The starting design, an 84-residue minibinder, laid its second helix and third strand against a DUF5678 domain-containing protein from a Dehalococcoidia bacterium. All structures and binding effects described here were computed, and would need confirming by experiment.

Target: MVTRDVSEDLREREEAMATWRWWEEHHEELLKRYPEQYVVINKERQVIASFHCLRDLSKAIEEEGLVFGKDIDTEFITDGRHLRL

Starting binder: MSEILEKFKRFLEELKKEFPDREELVERIDDAEKFLELFMKQYRDLEDEELYGSIIVTPKSIEMTLTSRGRGRITIHIFAEKKN

Folding the sequences together gives this model.
């Protein structure tokens, strides 16, 4: 038997879906502003940084002590993503 | 150590071995390995119980997605060139 109730599992899933929808809804705007870049958003879904490569993204995360899921989410912004959806 | 994370690391290592003379691709794979290690370090510190991952390969790119409950999602995008 699971140690968590079903409503907590659904809430986490809904929050993850809301973030994914935010990325999708803003894809065209983000593509215009940050083409071929890793974009970083906070929990309020505000863009706080962008980087052209994973090396710079990794460096910034380490320097700022940022925690995935707790502080930030990231996505790579490209035309290929739009065509595959 | 998560089995999914080990599989992602092995996939990247095998990919690098398949294209050793593609300098920019190798560099991008190295960067992806370092990024994955950063996520793995944070995952172990927080005791995440569930990881879910996928690898999507197209003719032009590899997209690796790793999702955890509580740690969010990361996406690694590697442009690859294929000879026709």
């Amino acid at each position: 038997m699971v140690t968590r109730d079903v409503s907590e599992d659904l809430r986490e899933r809904e929050e993850a879906m809301a973030t994914w929808r935010w990325w999708e809804e803003h894809h065209e705007e983000l593509l215009k502003r940050y083409p071929e870049q890793y974009v970083v958003i906070n929990k309020e879904r505000q863009v706080i940084a962008s980087f052209h490569c994973l090396r710079d993204l990794s460096k910034a995360i380490e320097e700022e002590g940022l925690v995935f899921g707790k502080d930030i989410d990231t996505e790579f912004i490209t035309d290929g993503r739009h065509l595959r959806l | 150590m998560s089995e999914i994370l080990e599989k992602f690391k092995r996939f990247l290592e095998e990919l690098k071995k398949e294209f050793p003379d593609r300098e920019e691709l190798v560099e991008r794979i190295d960067d992806a390995e370092k990024f994955l290690e950063l996520f793995m370090k944070q995952y172990r510190d927080l005791e995440d119980e569930e990881l879910y991952g996928s690898i999507i390969v197209t003719p032009k790119s590899i997209e690796m997605t790793l999702t955890s409950r509580g740690r969010g999602r990361i996406t690694i995008h590697i442009f690859a060139e294929k000879k026709n």

Along the binder's helix, E27 and D31 formed salt bridges with target R55, while F35, L38, F39 and Q42 covered a largely hydrophobic surface running from target L54 to the loop bearing F68. The binder's strand, from R73 to F79, met target E36, Y38, E75 and F76, with I74 and I76 reaching the hydrophobic surface. Each mutant was compared with the baseline, the best design up to that point.

The first mutant was L38E/E63D. Binder L38 had rested against target S58, I61 and E62, whereas E63 had no consistent partner. The variant was dropped, with far worse predicted binding. No reliable pose emerged. A carboxylate beside target I61 and E62 would plausibly be both poorly solvated and repelled, though the two replacements were not separated.

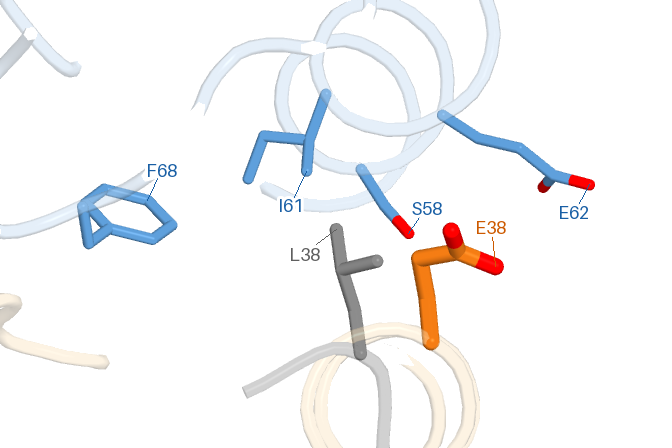
L38E beside target S58, I61, E62 and F68, with the old side chain gray, the new one orange and target residues blue. Dashes in these pictures mark polar contacts in a single prediction; a bond that most other predictions lack is treated as absent in the text.

L38F put an aromatic ring in place of that same leucine on target S58, I61 and E62. This hurt predicted binding badly. The binder could no longer be placed with confidence. Since phenylalanine is also hydrophobic, the likely problem was shape: a broad, rigid ring in a space suited to leucine.

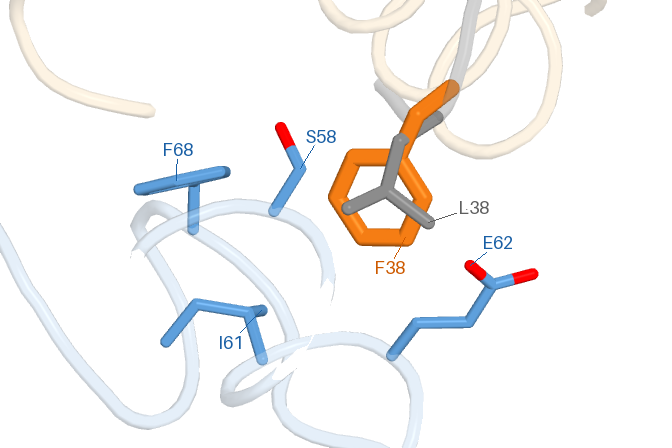
L38F with target S58, I61, E62 and F68.

E27L/F35L changed the glutamate paired with target R55 and the ring lying on target L54, L57 and F68. Carrying both, the binder was expected to attach much less firmly. Its position became uncertain. A lost salt bridge, an underfilled hydrophobic patch, or both could have been responsible.

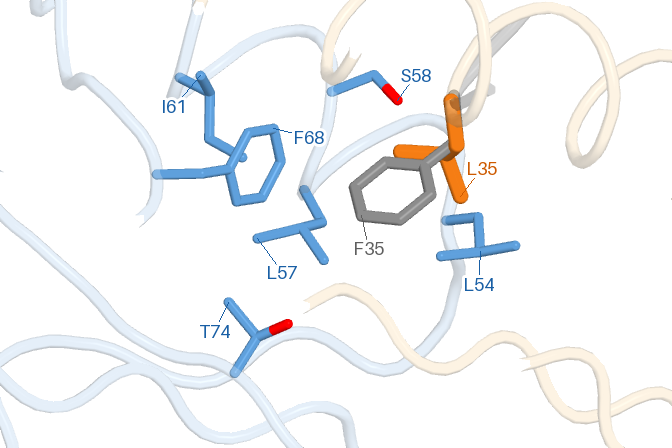
F35L, laid onto the earlier design's pose, with target L54, L57, I61 and F68.

F35I/E63L replaced the ring on target L54, L57 and F68 again, along with the unengaged E63. The result was a large predicted loss against the baseline. No convincing complex formed in the model. Both mutants with an aliphatic residue at 35 had now fared badly, suggesting a need for the ring, although each carried a second replacement.

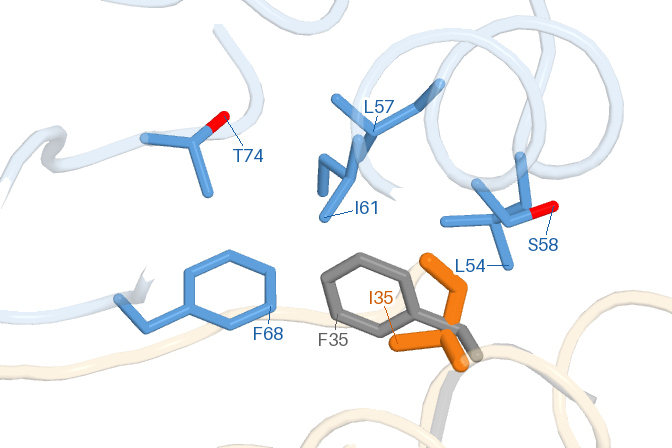
F35I with target L54, L57, I61 and F68.

In R71V/H77S, the binder's arginine had only grazed target V67, F68 and G69, while its histidine had leaned on target F76 and made a backbone hydrogen bond to Y38. This variant was discarded, its computed binding far weaker. There was no dependable pose. Serine offers little surface to F76 and only modest support to a strand, but R71V may also have contributed.

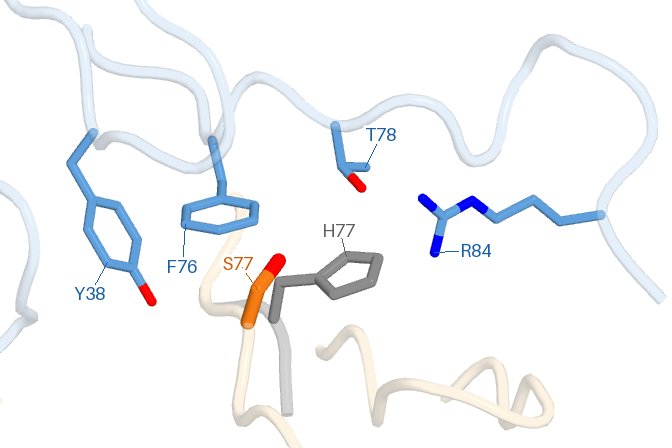
H77S with target Y38, F76, T78 and R84.

Q42W/R69K altered two polar contacts. Binder Q42 had hydrogen-bonded to the backbone of target L66 and F68 while lying against V67 and F68, and R69 had paired with target D9. The pair severely hurt modelled binding. The docking was left unresolved. Lysine keeps the charge, so I would suspect the bulky tryptophan, which cannot reproduce glutamine's donor and acceptor pairing.

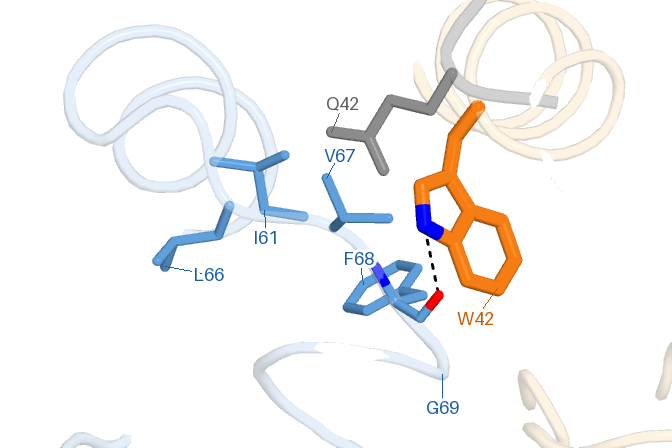
Q42W with target L66, V67, F68 and G69.

F39I exchanged a binder ring that lay against target F68. The binder was predicted to hold about as firmly as before, and the baseline stayed. Isoleucine only brushed F68. Binder F35 picked up target S58 as L38 lost it, and E27 stopped leaning on target R55. The ring at 39 was apparently dispensable.

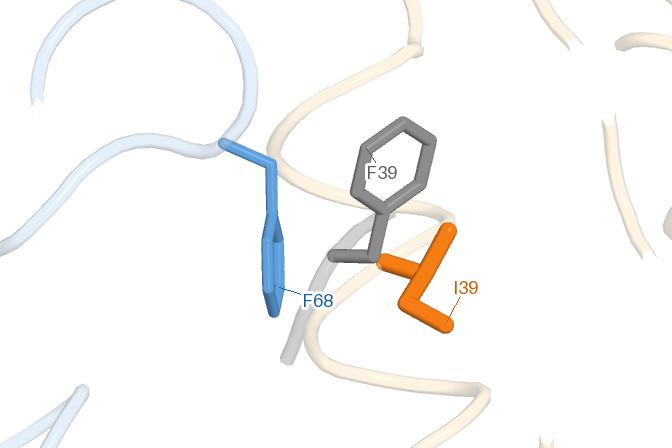
F39I beside target F68.

R73E reversed the charge of the binder residue salt-bridged to target E75. Computed binding fell far below the baseline. No trustworthy pose remained. With only one replacement, the inference was fairly direct: an attraction beside the strand contacts had probably become a repulsion.

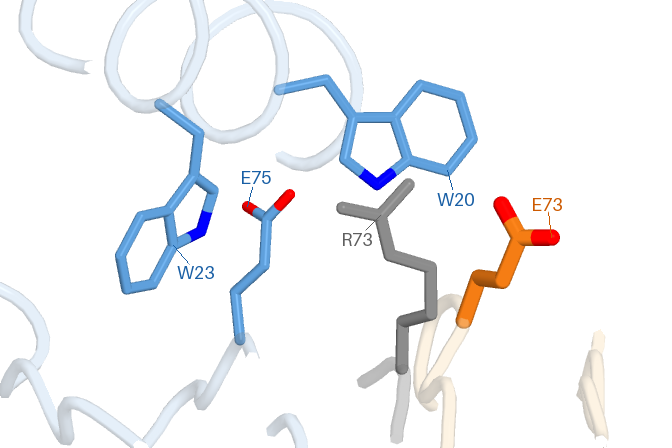
R73E with target W20, W23 and E75.

R71D changed the arginine that skimmed target V67, F68 and G69. The variant was dropped, with plainly worse predicted binding. Aspartate made only glancing contact with target A16 and G69, while binder E27 lost its salt bridge and packing with target R55. That hinted at a shifted binder, but the local contacts did not explain the loss.

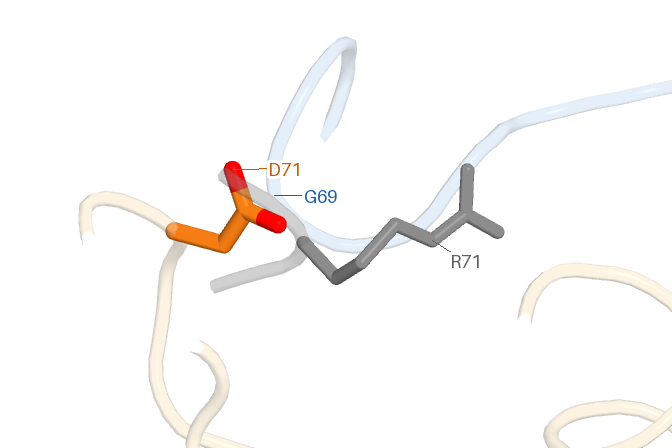
R71D near target G69, with the old binder laid onto the new pose.

R69H replaced the binder loop arginine paired with target D9. It neither helped nor hurt predicted binding appreciably, and was not kept. Histidine settled against target R13 instead. Either the new contact compensated, or the salt bridge had been worth little.

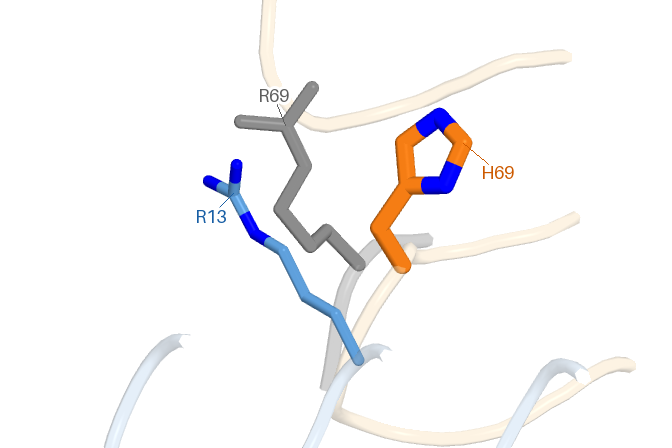
R69H beside target R13, with the old binder laid onto the new pose.

L38F/I56T combined replacement of the leucine on target S58, I61 and E62 with a change at binder I56, which had scarcely reached target R84. The binder was expected to attach far more weakly. Again it had no well-defined pose. L38F alone had done the same, so threonine offered no evident rescue.

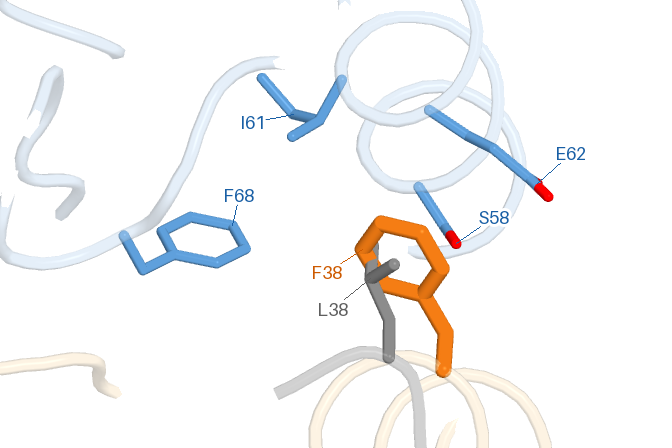
L38F, from L38F/I56T, with target S58, I61, E62 and F68.

F79Y added a hydroxyl to the binder ring resting on target E36 and F76. The result was a predicted gain, and this mutant became the baseline. Tyrosine hydrogen-bonded to E36, although the ring's earlier packing was no longer seen, nor was that of binder E27 on target R55. Giving the neighbouring carboxylate a donor was the likely benefit.

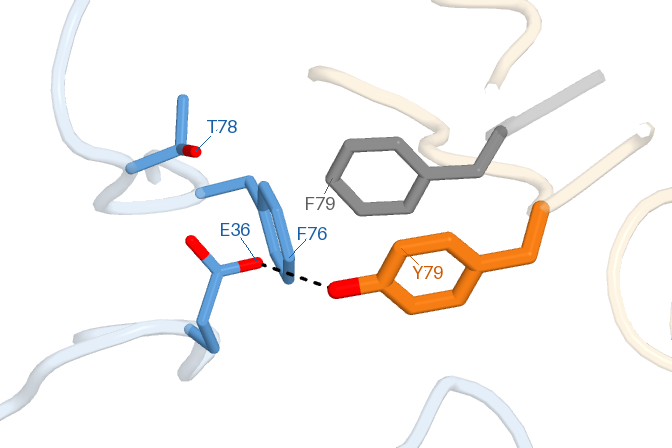
F79Y with target E36, F76 and T78.

Y43E, made on this new baseline, changed a binder helix residue with no lasting target contact. The variant showed no real gain or loss in computed binding and was set aside. Glutamate found no partner either, so the position presumably lay outside the working interface.

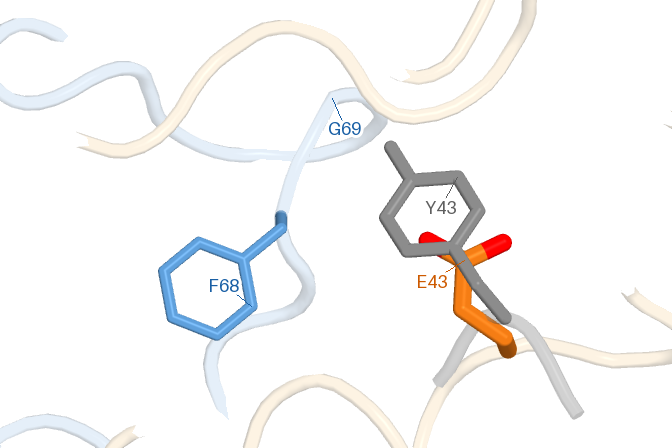
Y43E with target F68 and G69.

F35Y/T58S added a hydroxyl to the ring on target L54, L57 and F68, and trimmed a first-strand threonine that had no regular contact. Together they helped predicted binding, and both entered the baseline. Y35 preserved the hydrophobic contacts and added a hydrogen bond to target T74, while binder S58 remained unengaged. That bond was the more visible explanation, though neither replacement was tested alone.

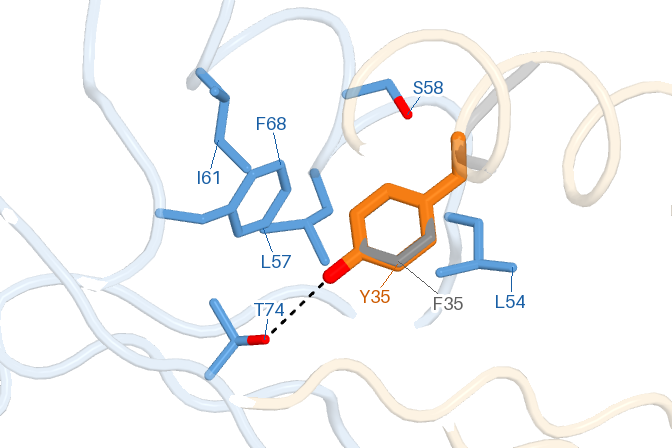
F35Y with target L54, L57, F68 and T74.

A32S/L38H changed a binder alanine just within reach of target L54, and the leucine now touching target S58, I61, E62 and F68. Carrying these, the binder was predicted to attach much less firmly. No credible pose was found. The serine's share was unknown, but histidine, like glutamate and phenylalanine, probably matched this site less well than leucine.

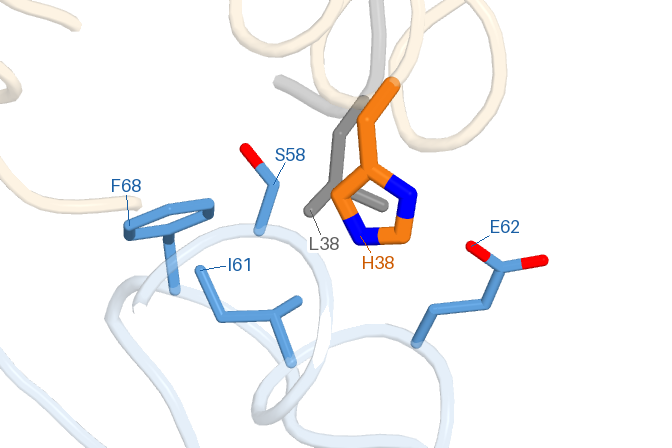
L38H with target S58, I61, E62 and F68.

E3L/E49K replaced two binder glutamates, in the first helix and a loop, neither in steady contact with the target. Modelled binding was roughly level with the baseline, which was retained. Neither new residue engaged the target. A salt bridge appeared between binder E63 and target R81, to no evident advantage.

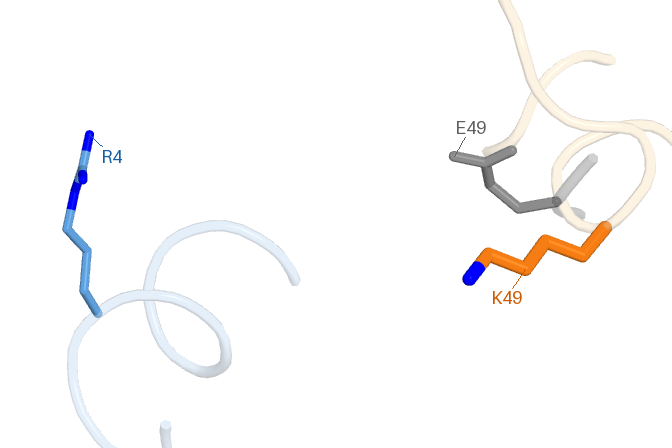
E49K with target R4.

P20A replaced a binder loop proline that lay away from the target. The variant was predicted to bind about equally and was not adopted. Alanine made no contact either, and any added loop flexibility seemed not to matter.

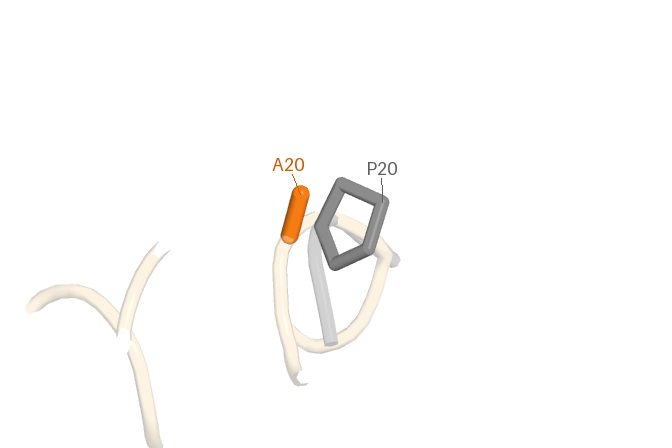
P20A, with no target residue close enough to draw.

S61A/H77V changed an unengaged serine in the binder's second strand and the histidine that met target Y38 and F76. The combination helped computed binding and became the baseline. V77 kept the backbone bond to Y38 and the contact with F76, while A61 met target H82. Binder S58 now hydrogen-bonded to the H82 backbone and, along with E63, touched target L83, although binder R73 lost a contact with target W20. Valine favors strands more than histidine or serine does, and the sheet had engaged the target's C-terminal end; either could explain the gain.

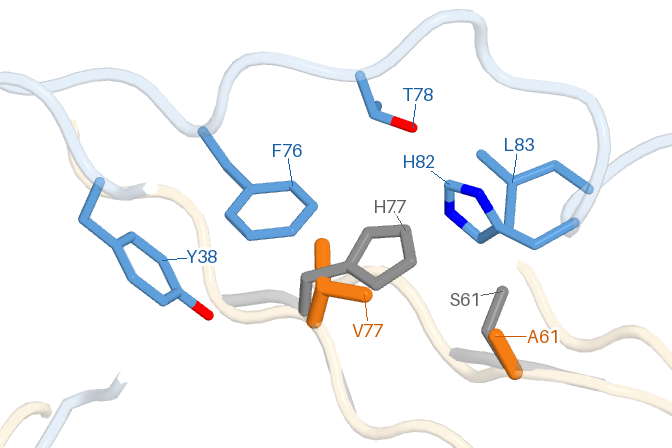
H77V and S61A with target Y38, F76, H82 and L83.

K41R/E50D made conservative changes at two binder positions without persistent target contacts. The binder was expected to attach with much the same firmness, so the baseline stood. R41 formed a salt bridge with target E62, D50 came marginally near target R13, and binder Y79 regained target F76. An exposed ion pair competes with water, which may be why so little changed.

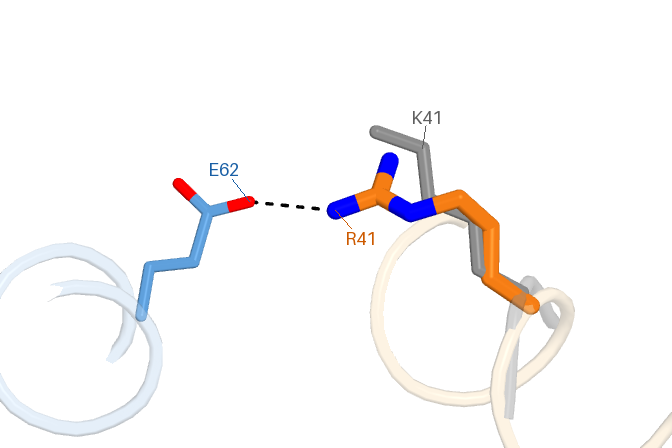
K41R beside target E62.

The best design therefore carried F35Y/T58S/S61A/H77V/F79Y. It had a confidently modelled interface and far better predicted binding than the start.

Final binder: MSEILEKFKRFLEELKKEFPDREELVERIDDAEKYLELFMKQYRDLEDEELYGSIIVSPKAIEMTLTSRGRGRITIVIYAEKKN

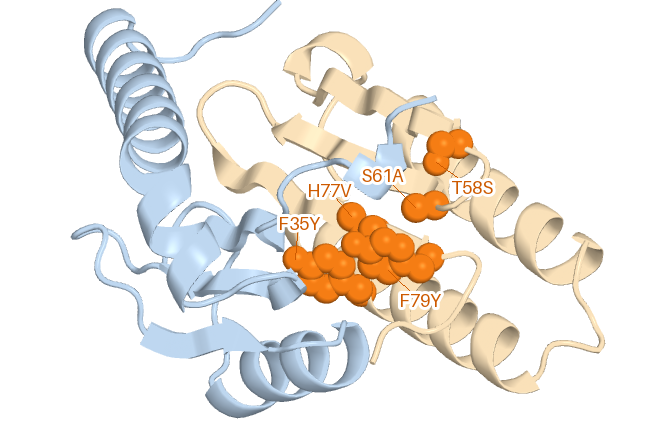
The final complex, target pale blue and binder pale orange, with side chains that differ from the start as orange spheres.

On the binder's helix, the predictions favored an aromatic residue at 35 over target L54, L57 and F68, ideally a tyrosine reaching T74. They favored leucine at 38 against target I61 and E62, and glutamine at 42 to bond with the target's loop backbone. Binder D31 kept its salt bridge to target R55, and I74 and I76 their contacts with target F68 and L54, but these three were never varied.

On the binder's sheet, they favored arginine at 73 opposite target E75, and tyrosine at 79 donating to target E36. Valine at 77 over target F76 and small residues at 58 and 61 near target H82 and L83 also featured, though each arrived as part of a pair. Binder positions 39 and 69 tolerated some change.

The predictions argued against an acid at 71 or 73 and a ring at 38. Less certainly, because the replacements came in pairs, they disfavored an acid at 38, an aliphatic residue at 35, tryptophan at 42 and serine at 77. Overall, they favored preserving the fit on the hydrophobic patch while supplying hydrogen-bond partners for the target's polar groups around it.